# Reading the interface of a minibinder against an SMP-30/gluconolactonase/LRE-like domain

A phenylalanine near the target's C terminus stands out in this site, with side chains from several binder strands gathered around it. The target is a bacterial SMP-30/Gluconolactonase/LRE-like region domain-containing protein, and the binder is a 63-residue minibinder whose strands pair with the target's own.

Target sequence: MVEVDTWTHAPLFRFKPDGSVEIIDDGLDLCNGMGFSPDLKTFYSTDSPKHEIYKWDHNPTTGSITNRQVFTTIPDNWGIPDGMTVDSEGFVWSAIWYGGMVVRFDPDGKEERRVEIPAAQTSSAMFGGKDLNELYVTTASFGTGDPEKTGWEPEGFNMNTYRGGDLYRVKLDIQGKPEFVTDFAVPSS

Starting binder: MDIFLSAGPVEFNGKSFVLITIVVVDDDNRVSTRRLLIDLDDDDDDDDEVRLRIPGIDIRLKF

The predicted pose of the binder on its target:
């Protein structure tokens, strides 16, 4: 068992198998959606306020993460990239907060399709179901009924739109990757 | 096990939260992903501290 202290800024940490800690990236405004390609050779991360999704080289043997590049940039008028998932074909799905959609990007960072959700504040997406071909999309109700803008809304955002709070399920012709269940505790203790 | 983690403050309607994103890669190269939104205006933990327990490691985040 290893205990580590962290800082009150938004770095991306790696907690290594030997119990040591590495800072992968320390210039982030808010690190959000993260995921791996199916072959584990590419790691993806998101800086939500910058509207950028990055890709990194990952060595599956050593676990090292290097060579950050911009994978794609989310247009200001879509909203803000939030949570993400990577499907079995290596395509990146990014939930677009305020955009009411989850956008699928090919491995070159080009939009392949989008799934529209009848809630503006789409927050993340994950594949599930027996055949892993059902995309579950989370949405959030934050700001419902509040007349004041936060300043992060895209231009022309309808402040009276349905924000979210429901869970959506979309059946697709695309499969996600299996995820394992790990023991994980968030303290109150 | 290899753990990739980021935590950052976020505000909604004047309330402060911490968004925590965690990706775990186990020794068999299986992946698990979690996202947590933790309310910092909770008055039970001092000094805005969050603790996470994952098999083999205890992580303390201080803000």
């Amino acid at each position: 068992m290893v205990e580590v202290d962290t800082w009150t800024h938004a770095p991306l940490f790696r907690f290594k198998p030997d119990g040591s800690v590495e800072i992968i990236d320390d210039g982030l405004d808010l690190c959000n959606g993260m995921g791996f390609s199916p072959d584990l050779k590419t790691f993806y991360s998101t800086d939500s306020p910058k509207h950028e999704i990055y890709k990194w080289d990952h060595n599956p043997t050593t676990g090292s993460i290097t060579n950050r590049q911009v994978f794609t940039t989310i247009p200001d008028n879509w909203g803000i990239p939030d949570g993400m998932t990577v499907d079995s074909e290596g395509f990146v799905w990014s939930a677009i907060w305020y955009g009411g959609m989850v956008v699928r990007f090919d491995p070159d960072g080009k939009e392949e399709r989008r799934v529209e959700i009848p809630a503006a504040q789409t927050s993340s997406a994950m594949f599930g179901g027996k055949d892993l071909n059902e995309l579950y999309v989370t949405t959030a109700s934050f700001g419902t009924g509040d007349p004041e803008k936060t300043g992060w809304e895209p231009e022309g955002f309808n402040m009276n739109t349905y924000r979210g709070g429901d869970l959506y399920r979309v059946k697709l012709d695309i499969q996600g990757k299996p995820e394992f269940v790990t023991d994980f505790a968030v303290p109150s203790s | 096990m290899d753990i990739f983690l980021s935590a950052g403050p976020v505000e909604f309607n004047g309330k402060s939260f911490v968004l925590i994103t965690i990706v775990v890669v186990d020794d068999d190269n299986r992946v698990s992903t979690r996202r947590l939104l933790i309310d910092l205006d909770d008055d039970d933990d001092d000094d805005d501290e969050v603790r996470l327990r994952i098999p083999g490691i205890d992580i303390r985040l201080k803000f």

All structures and binding outcomes here are computed predictions, not measurements. Substitutions are always in the binder, and each candidate is compared with the current lead, initially the starting binder.

## 1. L19Y+G56F

Binder L19 rests against target N32, while G56 sits in a loop with no stable contact. As a variant of the current lead, L19Y+G56F is predicted to be a much weaker binder.

The tyrosine only grazes target N32, D82 and S123, and the phenylalanine finds no partner. Binder R35 also loses target G83. The ring may fit this polar patch poorly, or the loop may need glycine's flexibility.

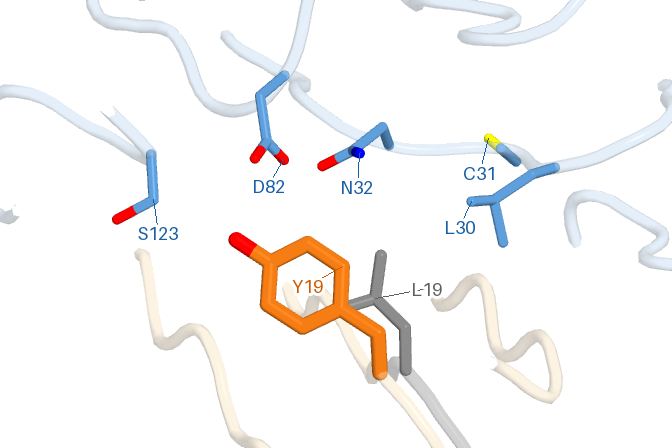
L19Y near target N32, D82 and S123, with the old side chain gray, the new one orange and target residues blue. Dashes in these pictures mark polar contacts in a single prediction; some don't hold up in repeat predictions, and the text doesn't count them.

## 2. F4Y+D26Y+I59R

Binder F4 lies among target R14, F36 and I65, D26 touches target F180, and I59 meets target F15. Given these substitutions, the binder is predicted to bind worse.

Binder Y4 adds hydrogen bonds to target H58 and the G63 backbone, and Y26 adds one to target T182. However, binder V24 loses target F180 and binder V31 loses target F36, while R59 brings a charge beside target F15. Lost hydrophobic packing may outweigh the new bonds.

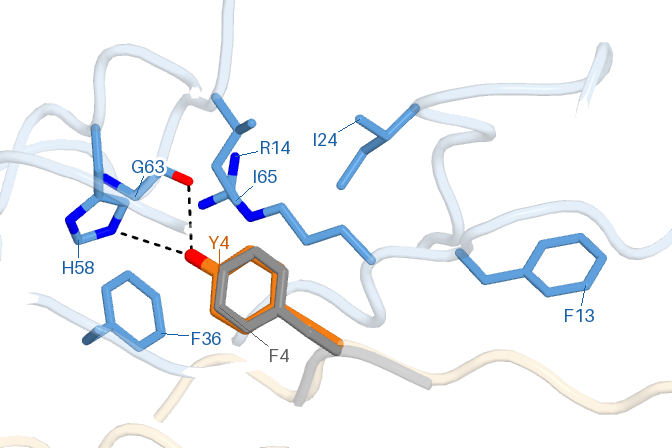
F4Y among target R14, F36, H58, G63 and I65.

## 3. A7I+R51K+L61I

Binder A7 brushes target A10 and P11, R51 leans on target P187, and L61 grazes target T6. The predicted effect is weaker binding.

Binder I7 packs against target V4, T6 and F13, K51 retains the proline contact, and I61 remains marginal. Neighboring S6 loses target L12 and shifts its hydrogen bond from the target's P11 backbone to that of C31, suggesting that the added bulk displaces the first strand.

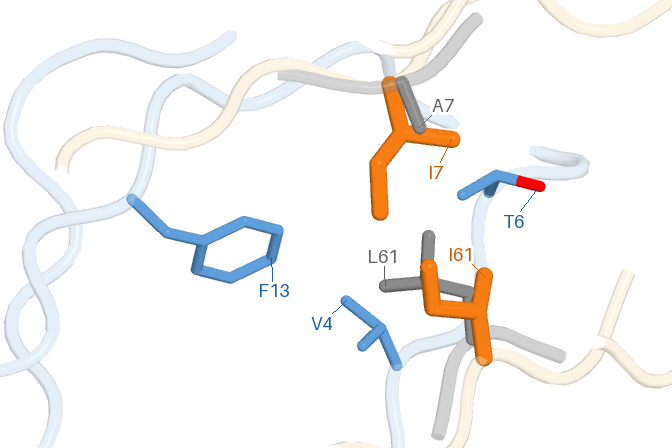
A7I and L61I beside target V4, T6 and F13.

## 4. V23A+S32A+R51L

Binder V23 covers target M34 and F36, S32 touches target F180 and hydrogen-bonds to its backbone, and R51 meets target P187. This candidate is predicted to bind about as well as the current lead.

Binder A23 keeps only target M34, A32 stays against target F180 without the hydrogen bond, and L51 reaches target M1 as well as P187. Small losses and gains may cancel.

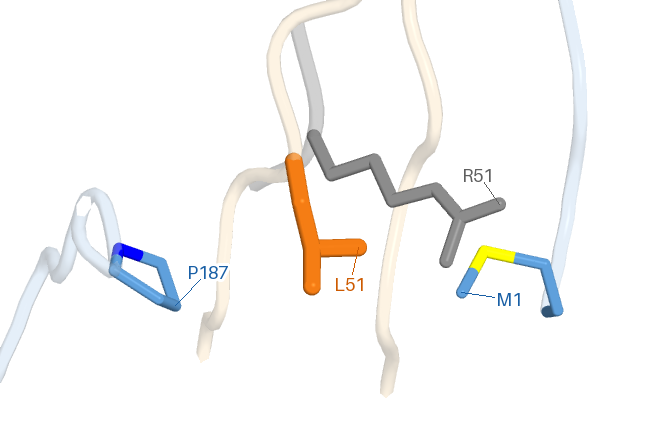
R51L with target M1 and P187.

## 5. F4Y+D45R

Binder F4 occupies the pocket of target R14, F36 and I65, and loop residue D45 has no lasting contact. With this pair, the binder is expected to bind better, and the candidate becomes the current lead.

Binder Y4 keeps that packing, adds target I24, and hydrogen-bonds to target H58 and the G63 backbone. Tyrosine plausibly suits a greasy pocket with a polar rim, which also points suspicion at the other substitutions in candidate 2. Binder R45 makes no stable contact, but it breaks up an acidic run and could contribute indirectly.

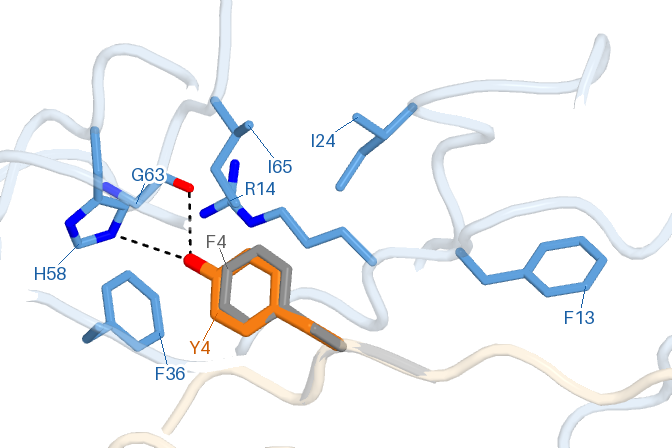
F4Y with target R14, I24, F36, H58, G63 and I65.

## 6. I59M+R60Q

Binder I59 contacts target F15. In the current lead, R60 pairs its backbone with target V2 and V4, touches target M1 and forms a salt bridge with target E3. The expected effect of replacing both is weaker binding.

Binder M59 moves to target V4, and Q60 holds no consistent contact. Since even the backbone bonds disappear, the binder's last strand appears to slip from its pairing.

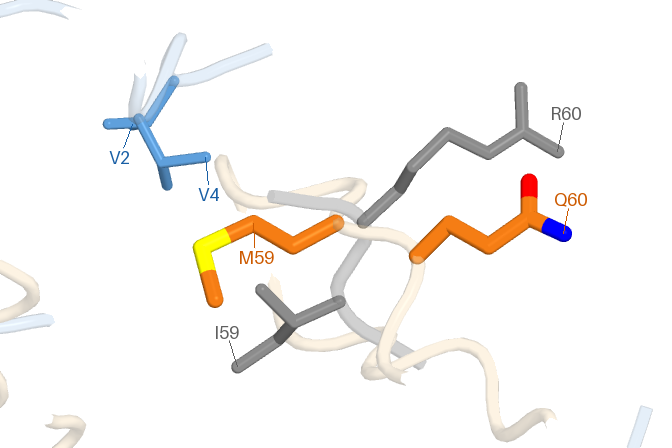
R60Q and I59M near target V2 and V4, with the old binder laid onto the new pose.

## 7. L36Y+L52F

Binder L36 sits against target F184, and L52 against target V186. As a variant of the current lead, L36Y+L52F is predicted to be a weaker binder.

Binder Y36 still meets target F184, but F52 only skims target A185 and P187, and binder P55 loses target D183. The rings may be too bulky to settle along the target's C-terminal stretch as the leucines do.

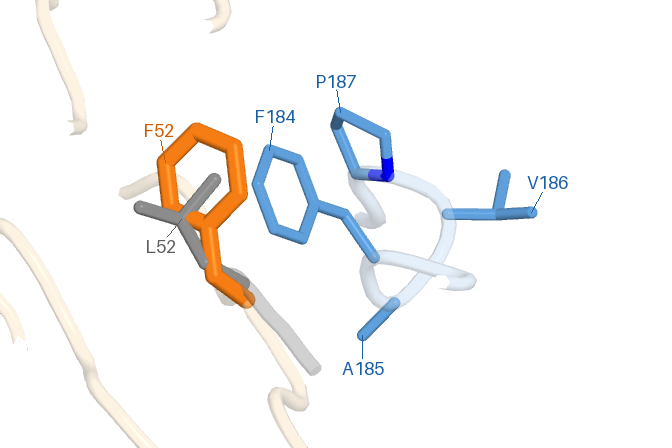
L52F beside target F184, A185, V186 and P187.

## 8. Y4F+P55D+R60V

Binder Y4 hydrogen-bonds to target H58 and G63, P55 touches target D183, and R60 has its salt bridge with target E3. Given these substitutions, the binder is expected to bind about the same.

Binder F4 gives up the hydroxyl's bonds, and V60 loses the salt bridge but preserves strand pairing. Binder D55 gains backbone hydrogen bonds with target D183, at the price of nearby like charges. That gain may offset the losses, or the hydroxyl and salt bridge may matter little. Set against candidate 6, this suggests that pairing counts for more than charge at position 60.

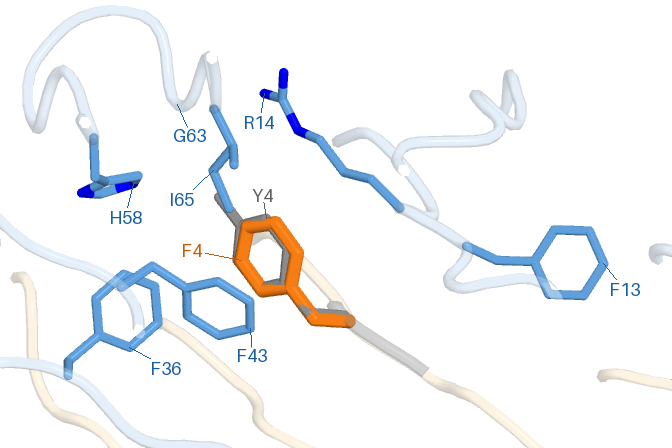
Y4F among target R14, F36, H58, G63 and I65.

## 9. T21P+D47P

Binder T21, in the second strand, contacts target N32 and M34, while loop residue D47 has no stable partner. The computed effect is stronger binding, and both prolines are carried into the current lead.

Binder P21 extends its packing to target C31, and P47 stays off the interface. Proline often disrupts strands, but here its compact ring may suit the sulfur-containing side chains of target C31 and M34. Stiffening of the loop could also help, and the two effects cannot be separated.

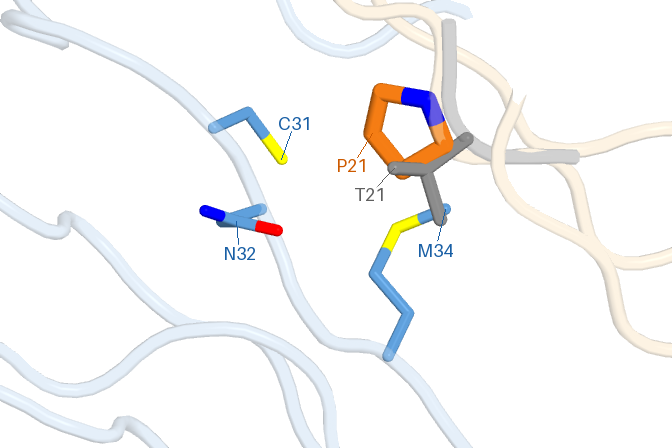
T21P against target C31, N32 and M34.

## 10. I22L+N29R

Binder I22 contacts target F184, and N29 contacts target L40. This variant is predicted to be about as effective as the current lead, which stays.

Binder L22 preserves the hydrophobic contact, while R29 also reaches target P60 and hydrogen-bonds to target T61. Such loop contacts may repay little of the cost of ordering a long side chain.

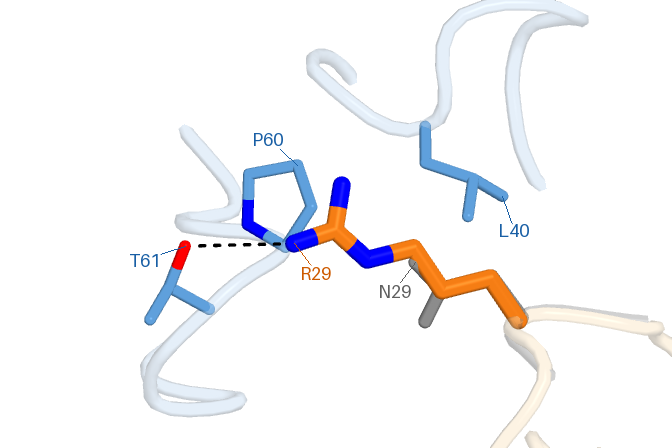
N29R with target L40, P60 and T61.

## 11. R34S+I57V

Binder R34 lies on target F184, and I57 touches target V2 and F15. With both shortened, the binder is predicted to bind no differently.

Binder S34 still meets target F184, whereas V57 only brushes target V2. Neither the arginine's charge nor the isoleucine's reach appears essential.

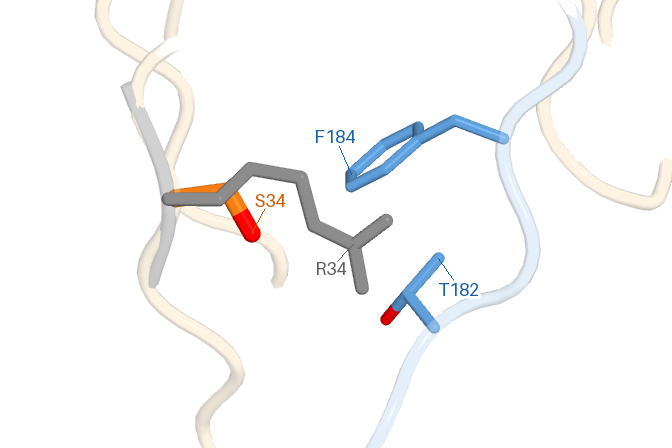
R34S near target T182 and F184.

## 12. F12E+D58E

Binder F12 packs against target W97 and F142, while D58 touches target M1 and pairs with the target's V2 backbone. Binding is expected to get neither stronger nor weaker.

Binder E12 keeps target F142 but loses W97, and E58 reproduces the aspartate's contacts. The contacts do not explain why losing aromatic packing costs so little.

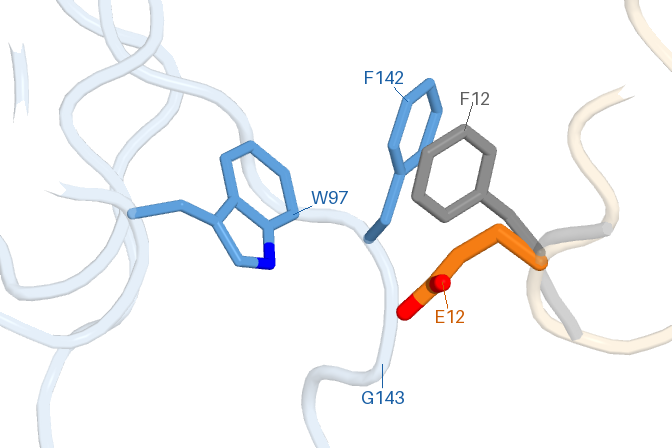
F12E beside target W97, F142 and G143.

## 13. I3S+V10A

Binder I3 pairs its backbone with target F15, and V10 rests on target L30. As a variant of the current lead, I3S+V10A is predicted to be a weaker binder.

Binder S3 maintains the pairing, but A10 no longer holds target L30. That lost hydrophobic contact is a plausible cause, although serine also favors a strand less than isoleucine does.

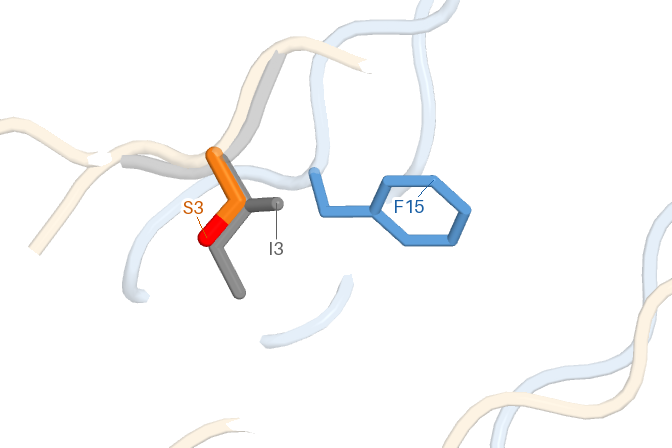
I3S next to target F15.

## 14. R34Y+L61A

Binder R34 contacts target F184, and L61 contacts target T6. Given this pair, the binder is expected to bind much worse.

Binder Y34 spreads over target T182 and F184, while A61 loses target T6 and merely grazes target V4. Binder D26 and V31 lose their hold on target F180, including a backbone hydrogen bond. Since position 34 accepts serine, the ring may be prying this pairing apart, though the shortened residue 61 could share the cost.

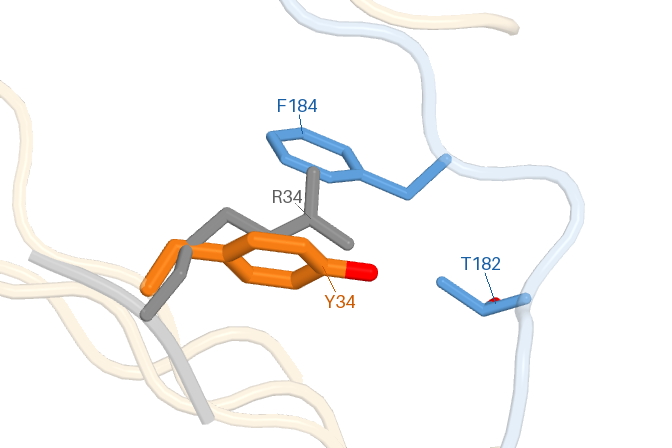
R34Y against target T182 and F184.

## 15. L5K+S6D+R53A

Binder L5 pairs with target F13 and packs against target F15. Binder S6 hydrogen-bonds to the backbone of target A10 and P11, beside L12 and C31, and R53 pairs with target A185 and touches P187. The predicted effect is far weaker binding.

The model cannot place this candidate reliably, so its contacts are unknown. Putting charges into the first strand's closely packed positions is a plausible cause, but R53A cannot be excluded.

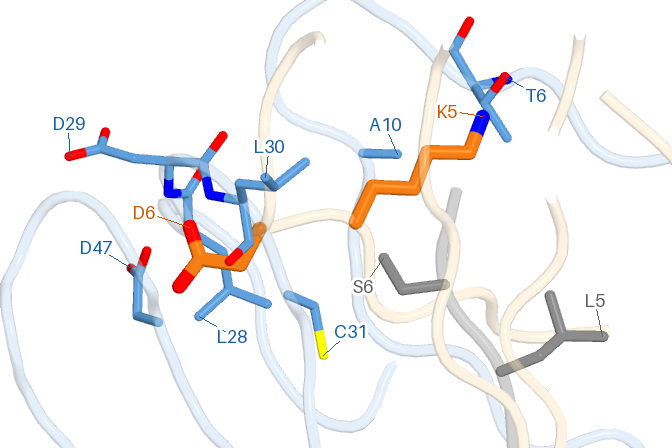
S6D and L5K near target T6, A10, L30 and C31, with the variant laid onto the earlier design's pose.

## 16. L19Y+R34P+R35N

Binder L19 contacts target L30 and N32, and R34 contacts target F184. Binder R35 forms a salt bridge with target D82, touches G83, and hydrogen-bonds to target N32 and the S123 backbone. This candidate is predicted to be a much weaker binder.

Binder N35 keeps none of that network, presumably because it is short and neutral. Binder Y19 hydrogen-bonds to target N32 but loses L30, and P34 still touches target F184. The lost network is an obvious suspect, but L19Y also appears in candidate 1, and proline may distort this strand.

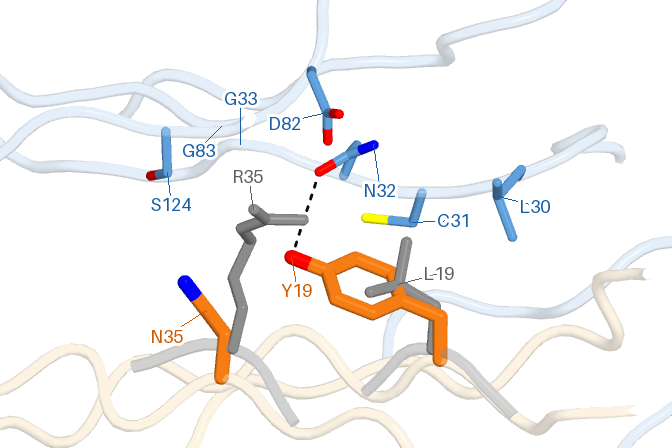
R35N and L19Y near target L30, N32, D82 and G83.

## 17. V10I+F63M

Binder V10 meets target L30, and the terminal F63 only brushes target T6. With these substitutions, the binder is predicted to bind much as before.

Binder I10 retains target L30, and M63 settles against target W7. Valine seems already large enough at position 10, and a contact at the chain's end may add little.

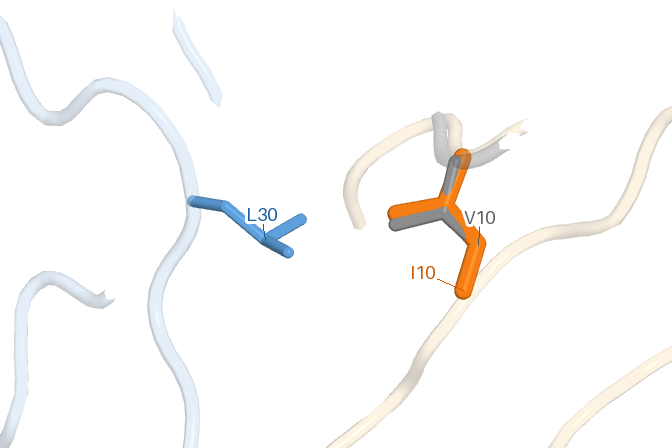
V10I against target L30.

## 18. V23I+S32A+P55A

Binder V23 covers target M34 and F36, S32 hydrogen-bonds to the target's F180 backbone, and P55 touches target D183. The expected effect is stronger binding, and this candidate becomes the current lead.

Binder I23 adds target G35, and A32 trades its hydrogen bond for packing against both target F180 and F184. Binder A55 gains backbone bonds with target D183, probably because it has the amide hydrogen that proline lacks. Candidates 4 and 8 include S32A and a replacement of P55, respectively, without a predicted net gain, so no single substitution can take the credit.

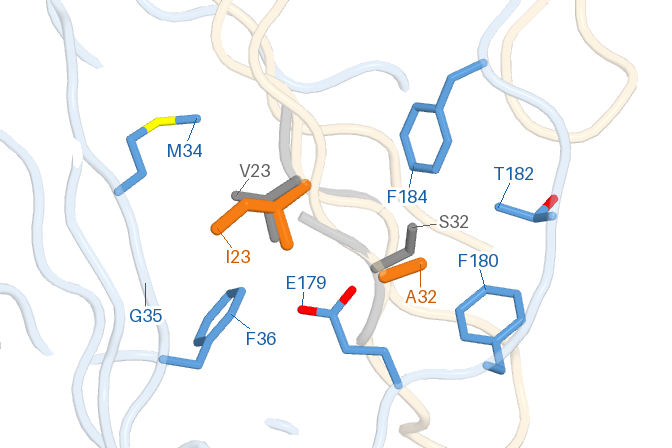
V23I and S32A with target M34, G35, F36, F180 and F184.

## What this target wants

The best design is candidate 18, which carries F4Y+T21P+V23I+S32A+D45R+D47P+P55A. It is predicted to bind far better than the starting binder, with a confidently modelled interface.

Final binder: MDIYLSAGPVEFNGKSFVLIPIIVVDDDNRVATRRLLIDLDDDDRDPDEVRLRIAGIDIRLKF

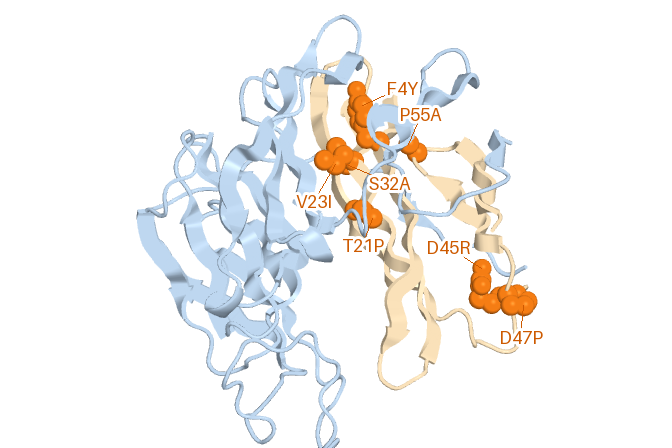
The whole final complex, with the target pale blue, the binder pale orange and side chains that differ from the start as orange spheres.

The predictions favor intact strand pairing: binder positions 3 and 5 with target F15 and F13, 31 with F180, 53 and 55 with A185 and D183, and 58 to 62 with V2 and V4.

On that framework, they favor an aromatic residue at binder position 4, leucine at 5 and 19, serine at 6, and valine or isoleucine at 10. Compact nonpolar residues suit positions 21 and 23 over target M34, and 22, 24 and 32 around target F180 and F184. Arginine at 35 supplies the reach and charge to meet target D82. Binder positions 12, 29, 57 and 63 look more forgiving.

The predictions disfavor aromatic rings at binder positions 19, 34, 36 and 52, charges at 5, 6 and 59, and shortening of 10, 35 or 61. These warnings all come from combined substitutions, so each is provisional. Across the candidates, a new contact is seldom predicted to pay when existing packing or strand pairing is lost with it.